Mutating a minibinder against a Bradyrhizobium DUF1376 protein

The surface this binder covers is mostly helical, a stretch of methionines and aliphatic side chains interspersed with charges and bordered by loops. It belongs to a DUF1376 domain-containing protein from Bradyrhizobium.

The target sequence is: MKRRYLNIEIGPYLRDTQKLSAMQSGAYLHLLMHYAVHGELPHEDDAAMRMIARLDTQQWRRTKPVLAKFFDAHWRNPRADRDMMKQERLAVLRALSGQAGGRSSGMSRRARSRLVDN

The starting minibinder, 71 residues long, is: RRRRLVRFTADSPEEARRIAREIRAAARRNDLDIQIVPRPPRRRVYVQMDADDLPEELRELEGRARIHVED

Predicted complex (target, then binder):
């Protein structure tokens, strides 16, 4: 699965991150981008989490508890999950609408079940 | 005619792909007019069909996937 786009509401982001250093905000953004691409974080693998955040071990030790406040106990983000599902749904509907455009009279219903058309 | 979007959420991407194949096969066997996204995003299979066309065979997937029907 590949998503090439992350939507960030500027006001809320600036408010939520106002007490983070630039380094910590950068780490947070990297986690959010990974989350957006993969639908989750590998929270049980602390080394993987640190590598995604692009921090060394000392920086990560200090930063992780601060960033944890933006996630639940399993490192899920409900707002990100809702946004991801909304964007996925829109992309699906657009793909299916492309199937609906200009329907061929020569195609059987079974053939259409495999294609992006009506 | 009003078509509904049905989402099947599997436990893994591999299971989602298997479920997508089974949905296509069931649609062929039952001559259902469905539209299915060719590649399941992550663990989800999206199918657009007439609201009355959710056959028993697809409902049996509830043991392997969560099923959500959108209005």
């Amino acid at each position: 699965m590949k998503r090439r786009y992350l939507n960030i509401e500027i006001g809320p982001y600036l408010r939520d991150t106002q007490k983070l250093s630039a380094m910590q905000s950068g780490a947070y953004l990297h986690l959010l981008m990974h989350y957006a691409v993969h639908g989750e974080l590998p929270h049980e693998d602390d080394a993987a989490m640190r590598m995604i955040a692009r921090l060394d071990t000392q920086q990560w030790r200090r930063t992780k508890p601060v960033l944890a406040k933006f996630f639940d106990a399993h490192w899920r983000n409900p707002r990100a999950d809702r946004d991801m599902m909304k964007q996925e749904r829109l992309a699906v509907l657009r793909a299916l609408s492309g199937q609906a455009g200009g329907r061929s009279s020569g195609m059987s219903r079974r053939a259409r079940s495999r294609l992006v058309d009506n | 005619r009003r078509r509904r979007l049905v989402r099947f959420t599997a436990d893994s991407p591999e299971e989602a792909r298997r479920i997508a194949r089974e949905i296509r096969a069931a649609a062929r066997r039952n001559d259902l007019d469905i539209q299915i996204v060719p590649r399941p995003p992550r663990r989800r299979v999206y199918v657009q069909m007439d609201a009355d066309d959710l056959p028993e065979e697809l409902r049996e997937l509830e043991g392997r996937a969560r099923i959500h029907v959108e209005d």

All structures here are predicted, and the outcomes are computed from their interfaces rather than measured. Each mutant is made from and compared with the template, meaning the best design so far. Target residues are labelled as such, and all others belong to the binder.

R42L/E70N changes two loop residues. R42 lies against target H38 and hydrogen bonds to the backbone of target A36, V37 and H38, while E70 forms a salt bridge with target R89. The mutant ranks worse, and its placement is uncertain. Leucine cannot supply those hydrogen bonds and asparagine has no charge, so either loss could be responsible.

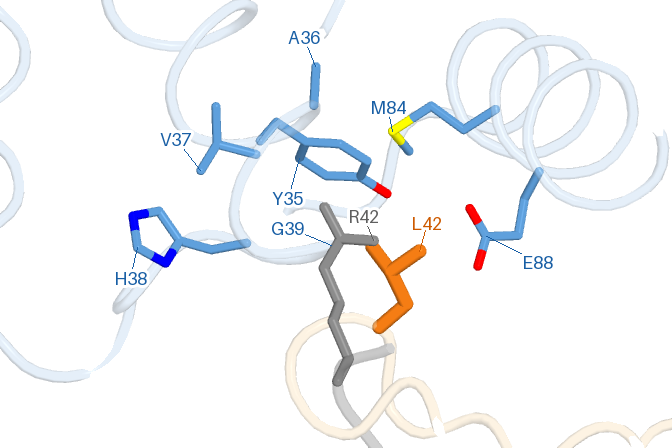
R42L is shown with the old side chain gray, the new one orange, and target residues including A36, V37 and H38 blue. These views use one predicted model apiece and draw its polar contacts as dashes; the discussion ignores those that don't recur across predictions.

R42L/Y46K pairs the same leucine with a mutation in strand 3, where Y46 hydrogen bonds to target E88 and rests on target E88 and V92. Predicted binding is far weaker, with no reliable binding mode. Lysine could in principle pair with the glutamate, but it may be a poor substitute for a ring covering nonpolar surface.

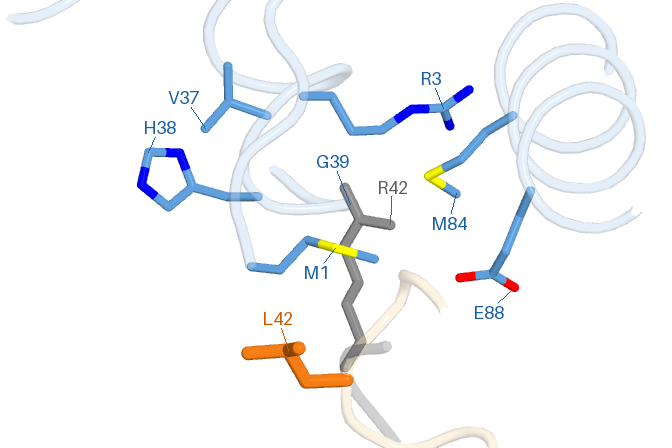
R42L is laid onto the template's pose near target V37, H38 and M84.

D31G/Q35D alters a loop aspartate with no steady partner and a strand 2 glutamine that grazes target L96, Q99 and A100. The ranking is about the same, so the template stays. The binder shifts and D35 forms a salt bridge with target R103, whose benefit may be offset by the cost of desolvating the charges.

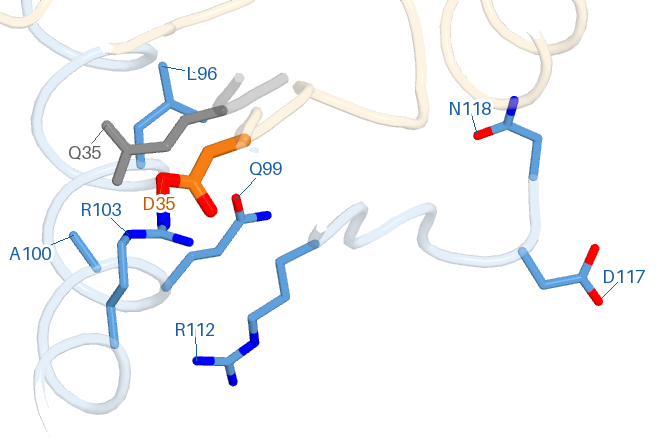
Q35D appears with target L96, Q99, A100 and R103.

R28K swaps one basic residue for another at a helix 1 position with no consistent target contact. Predicted binding is essentially unchanged. The pose moves, but the lysine finds no partner either, which probably explains the indifference.

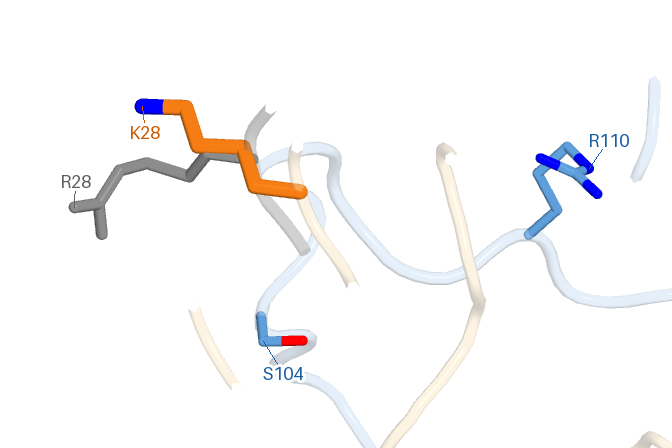
R28K is shown with target S104 and R110.

P41R/R44W replaces a loop proline resting on target E88 and a strand 3 arginine that touches target M85 and forms a salt bridge with target E88. The mutant outperforms in silico and becomes the template. In a shifted pose, W44 lies against target M84, M85 and E88, while R41 only brushes target H38, G39 and E40. R39 takes over the salt bridge to target E88, Q35 meets target L96 and R43 meets target R76, though Y46 loses its hydrogen bond. A broad indole plausibly suits the two flexible methionines, but removing proline may also let the loop rearrange, and the two effects cannot be separated.

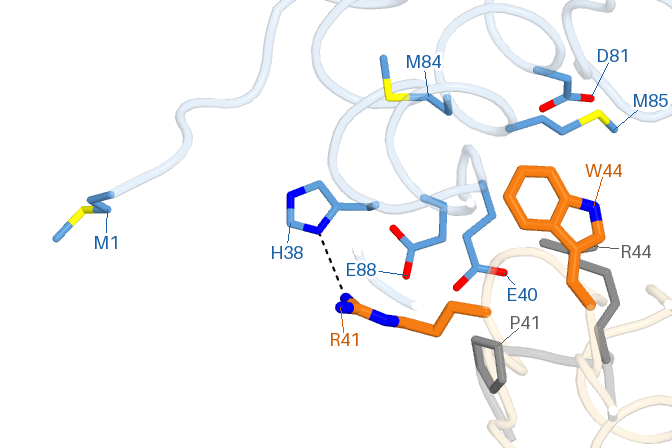
R44W and P41R are shown with target H38, E40, M84, M85 and E88.

D11G/R43K changes two loop residues near target R76. D11 makes a backbone hydrogen bond to it, and R43 leans on it despite their like charges while pairing with target D81. The mutant ranks far worse and has no well-defined pose. Glycine may loosen its loop, or lysine may fail to reproduce the stacking and hydrogen bonding of a flat guanidinium group.

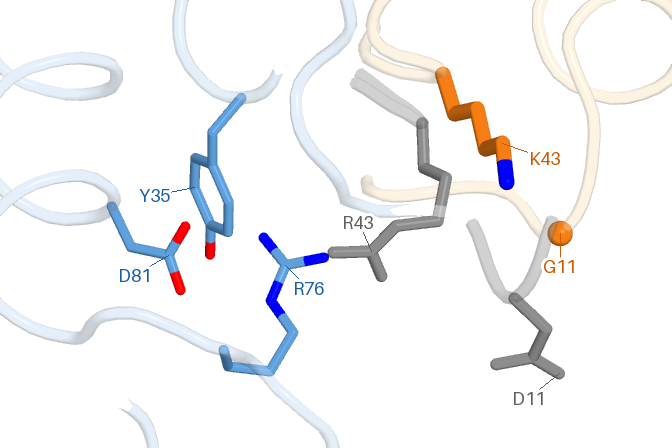
R43K and D11G appear with target Y35, R76 and D81.

R3W/W44Y mutates a loop arginine without a steady contact and the tryptophan covering target M84, M85 and E88. The pair is expected to hurt badly, and the prediction cannot place the binder with confidence. The smaller, more polar tyrosine may cover the methionines less well, although the new tryptophan at position 3 could also be at fault.

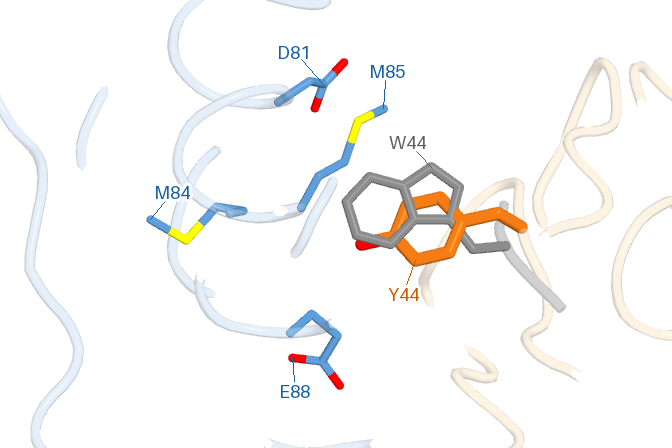
W44Y is laid onto the template's pose beside target D81, M84, M85 and E88.

Y46R/Q48R puts two arginines on strand 3, where Y46 contacts target E88 and V92 and Q48 contacts target L96. The mutant underperforms in silico by a wide margin, leaving no trustworthy contacts to inspect. Neighbouring positive charges are probably a poor match for the target's valine and leucine.

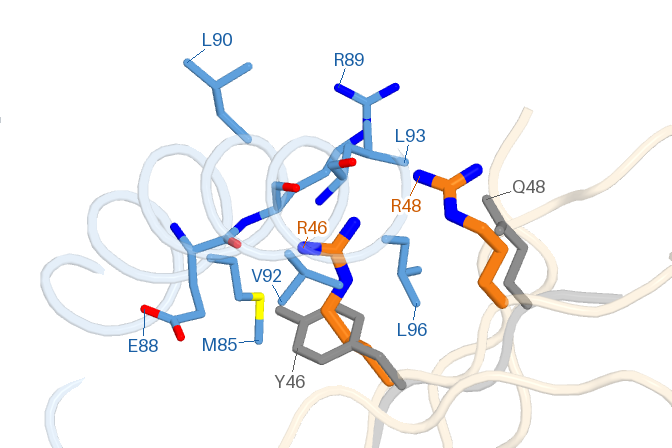
Y46R and Q48R are overlaid on the template's pose near target E88, R89, V92 and L96.

L5I changes the branching of a strand 1 side chain that touches target V92 and L93. Predicted binding is stronger, and the mutation is carried forward. I5 now contacts target L93 and L96, and strand 2 engages more fully: Q35 meets target Q99, I36 makes a backbone hydrogen bond to it, and V37 reaches target A95. Since the two side chains are similarly hydrophobic, the likely gain is in shape, with isoleucine letting the sheet sit more snugly on the target helix.

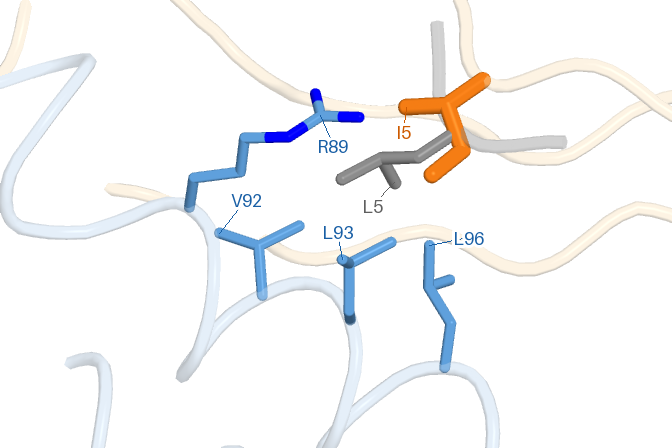
L5I is shown with target R89, V92, L93 and L96.

R28L puts a hydrophobic residue at the helix 1 position, which still has no steady partner. The mutant ranks level with the template and is not kept. L28 skims target M107 as the pose shifts, and the hydrogen bond from I36 to target Q99 disappears, so a small gain and a small loss may cancel.

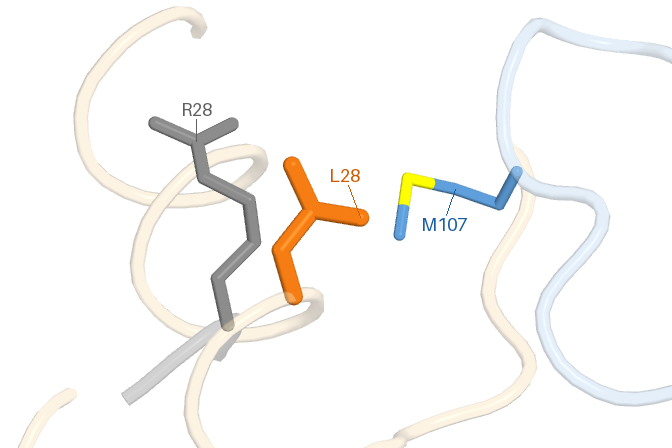
R28L appears beside target M107.

R39F/R42V replaces two loop arginines. R39 forms a salt bridge with target E88, and R42 now touches target M84 and hydrogen bonds to the backbone of target A36. Predicted binding is much weaker, and no dependable pose emerges. Neither new side chain can make those polar interactions, which suggests that nonpolar contact is not enough for this loop.

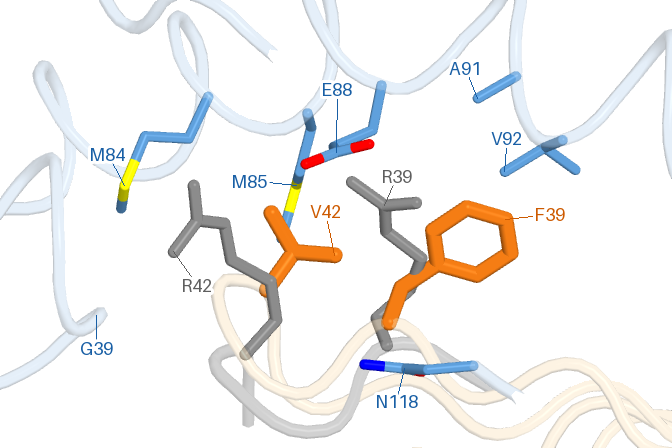
R42V and R39F are shown with target G39, M84, E88 and V92.

R42E/E70D reverses the charge facing target A36 and M84 and shortens the acid paired with target R89. The mutant ranks far worse, with its position on the target unresolved. Glutamate cannot donate a hydrogen bond to a backbone carbonyl and may be repelled by target E88, while aspartate may fall short of target R89.

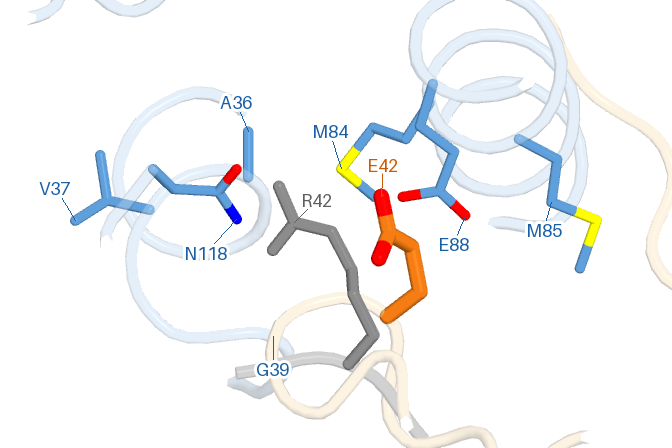
R42E is laid onto the template's pose near target A36, M84 and E88.

V37A trims a strand 2 valine that sits against target V92, A95 and L96. This is expected to hurt, and the template stays. The alanine reaches only target L96, the binder shifts, and W44 loses its packing against target E88. Reduced hydrophobic contact is the simplest reading, at least in this template.

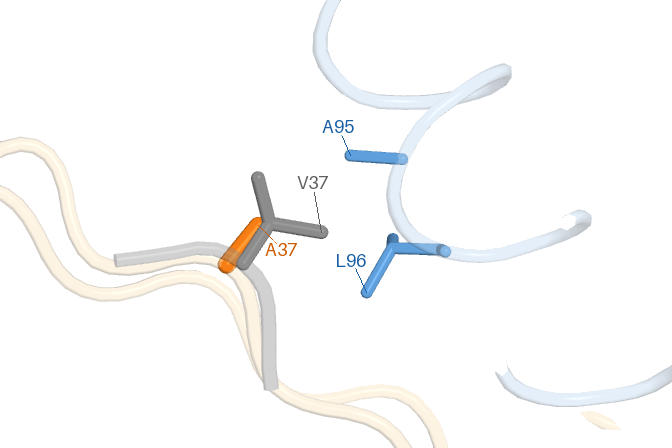
V37A is shown with target A95 and L96, with the old binder laid onto the new pose.

I36A/R39Q changes the strand 2 residue whose backbone bonds to target Q99 and the arginine paired with target E88. The mutant underperforms heavily in silico and cannot be placed reliably. Glutamine is polar but cannot form the salt bridge. Alanine retains the backbone groups, though it may support the strand less well than isoleucine.

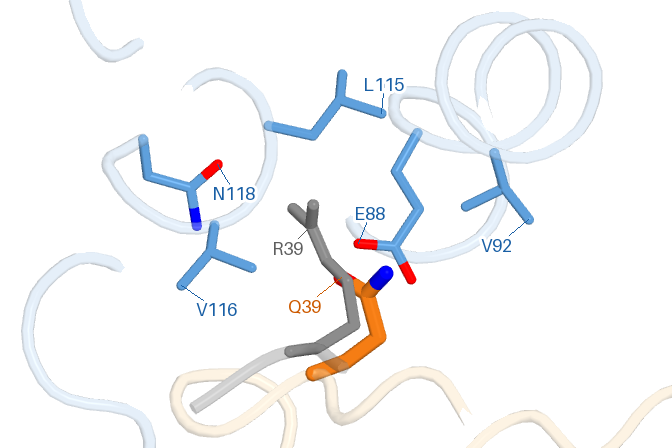
R39Q is overlaid on the template's pose near target E88 and V92.

R39V/R41P removes the same partner of target E88 and restores the original proline at 41, where arginine lies near the like-charged target R4 and shares a main-chain hydrogen bond with target G39. The mutant ranks worse. P41 keeps that bond and touches target H38, but V39 makes no lasting contact. In the shifted pose R42 meets target E88 and Y46 meets target M85 and R89, while I5 leaves target L96 and both Q35 and I36 let go of target Q99. The new contacts apparently do not repay the lost salt bridge and the looser seating of the sheet.

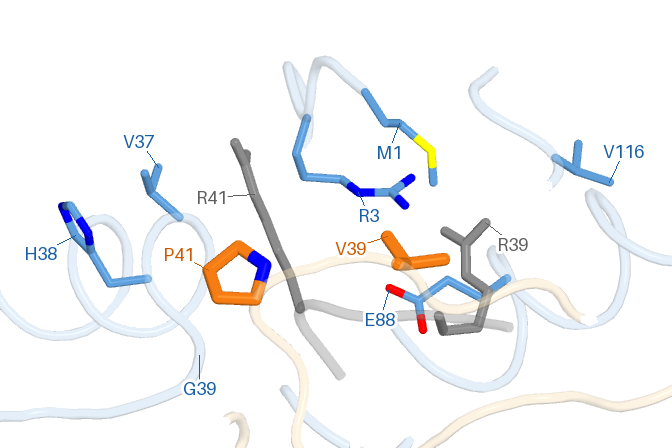
R41P and R39V appear with target V37, H38, G39 and E88.

R41K/R42H alters adjacent arginines, the first bonded through its main chain to target G39 and the second contacting target A36 and M84. Predicted binding is far weaker, without a convincing docked arrangement. Histidine, being shorter and mostly neutral, is the likelier culprit, although the lysine is not tested separately.

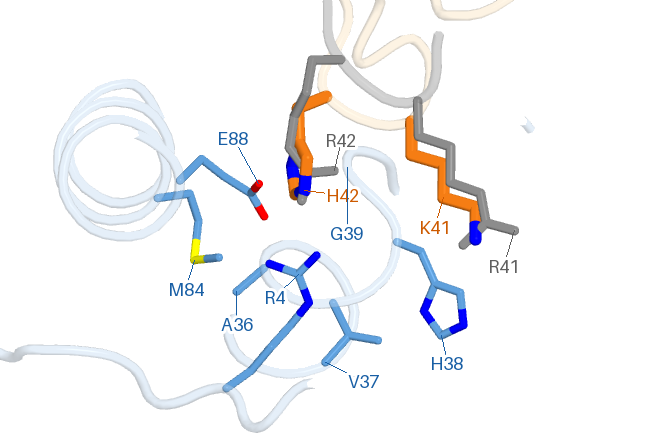
R42H and R41K are shown with target R4, A36, G39 and M84.

R7V/V37A combines a mutation in strand 1, where R7 lies against target M85, with the trimming of the valine that contacts target V92, A95 and L96. The mutant ranks better and becomes the template. V7 only grazes target M85, and A37 again touches just target L96. The pose shifts, bringing R39 onto target V92, while W44 gives up its packing against target E88. Because V37A alone ranks worse against the same template, R7V makes the difference, though whether it would help without A37 is unknown. Removing a long, charged side chain beside the methionine may ease the fit, but the contacts do not clearly explain the gain.

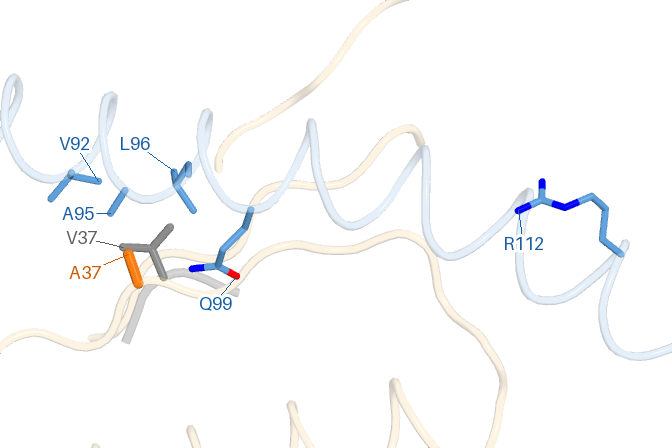
V37A is shown with target V92, A95, L96 and Q99.

D31G removes a loop aspartate that, in this template, forms a salt bridge with target R110. It is expected to make little difference and is not kept. Glycine has no steady contact, and R41 loses its contact with target H38. The salt bridge is probably too peripheral to contribute much.

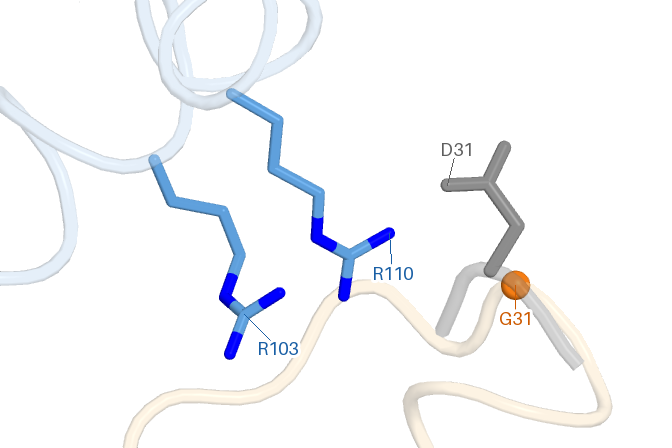
D31G appears with target R103 and R110.

D11E lengthens the acid that engages target R76 through both a backbone hydrogen bond and a salt bridge. The mutant ranks about the same, so the template stays. E11 keeps the backbone bond but loses the salt bridge, while D31 gains one with target R109. Either these changes balance, or the backbone bond is the more important interaction at position 11.

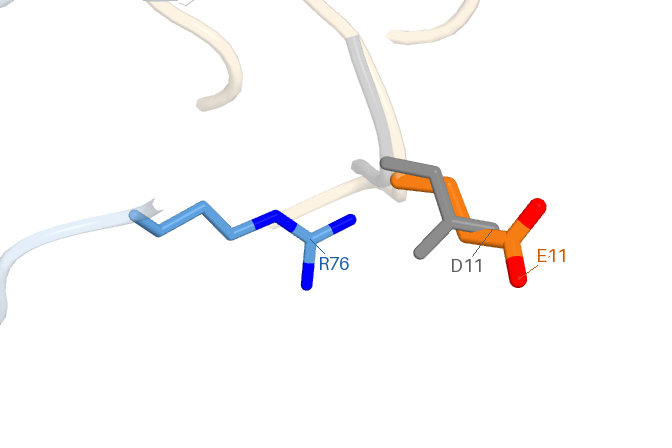
D11E is shown beside target R76.

The best design overall carries L5I/R7V/V37A/P41R/R44W. It ranks far better than the start, and its interface is predicted with confidence.

Its sequence is: RRRRIVVFTADSPEEARRIAREIRAAARRNDLDIQIAPRPRRRWVYVQMDADDLPEELRELEGRARIHVED

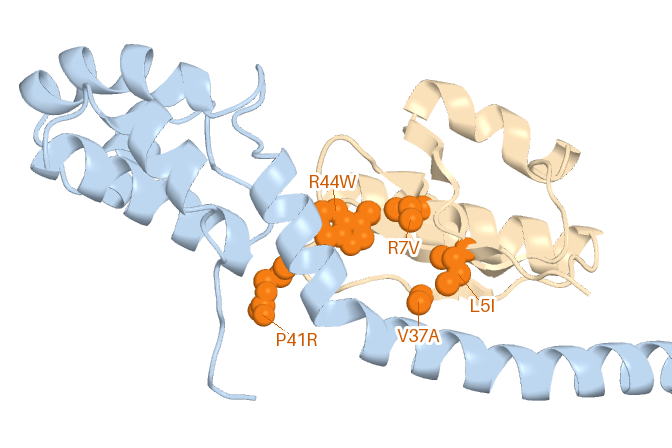
The whole final complex is shown with the target pale blue, the binder pale orange, and side chains that differ from the start as orange spheres.

The predictions favor a binder that lays largely uncharged side chains from its sheet along the target's helical surface. Tryptophan at 44 covers target M84 and M85, and tyrosine at 46 rests on target V92 while hydrogen bonding to target E88. Isoleucine at 5, preferred over leucine, joins Q35, A37 and Q48 around target L96, and the I36 backbone bonds to target Q99. Size at 37 depends on context, since alanine is favored only in the company of valine at 7.

Beside the sheet, the predictions favor an arginine-rich loop, with R39 pairing with target E88, R42 reaching the backbone of target A36, and R43 pairing with target D81. Every mutant that replaces one of these ranks worse, although each also carries a second mutation. Position 41 bonds to target G39 through its main chain, as either arginine or proline, while positions 28 and 31 tolerate the substitutions tried and 11 accepts either acid. The changes to avoid, as far as paired mutations can show, are replacing arginine at 39, 42 or 43, shrinking the ring at 44, and placing positive charge at 46 and 48 over the target's nonpolar patch.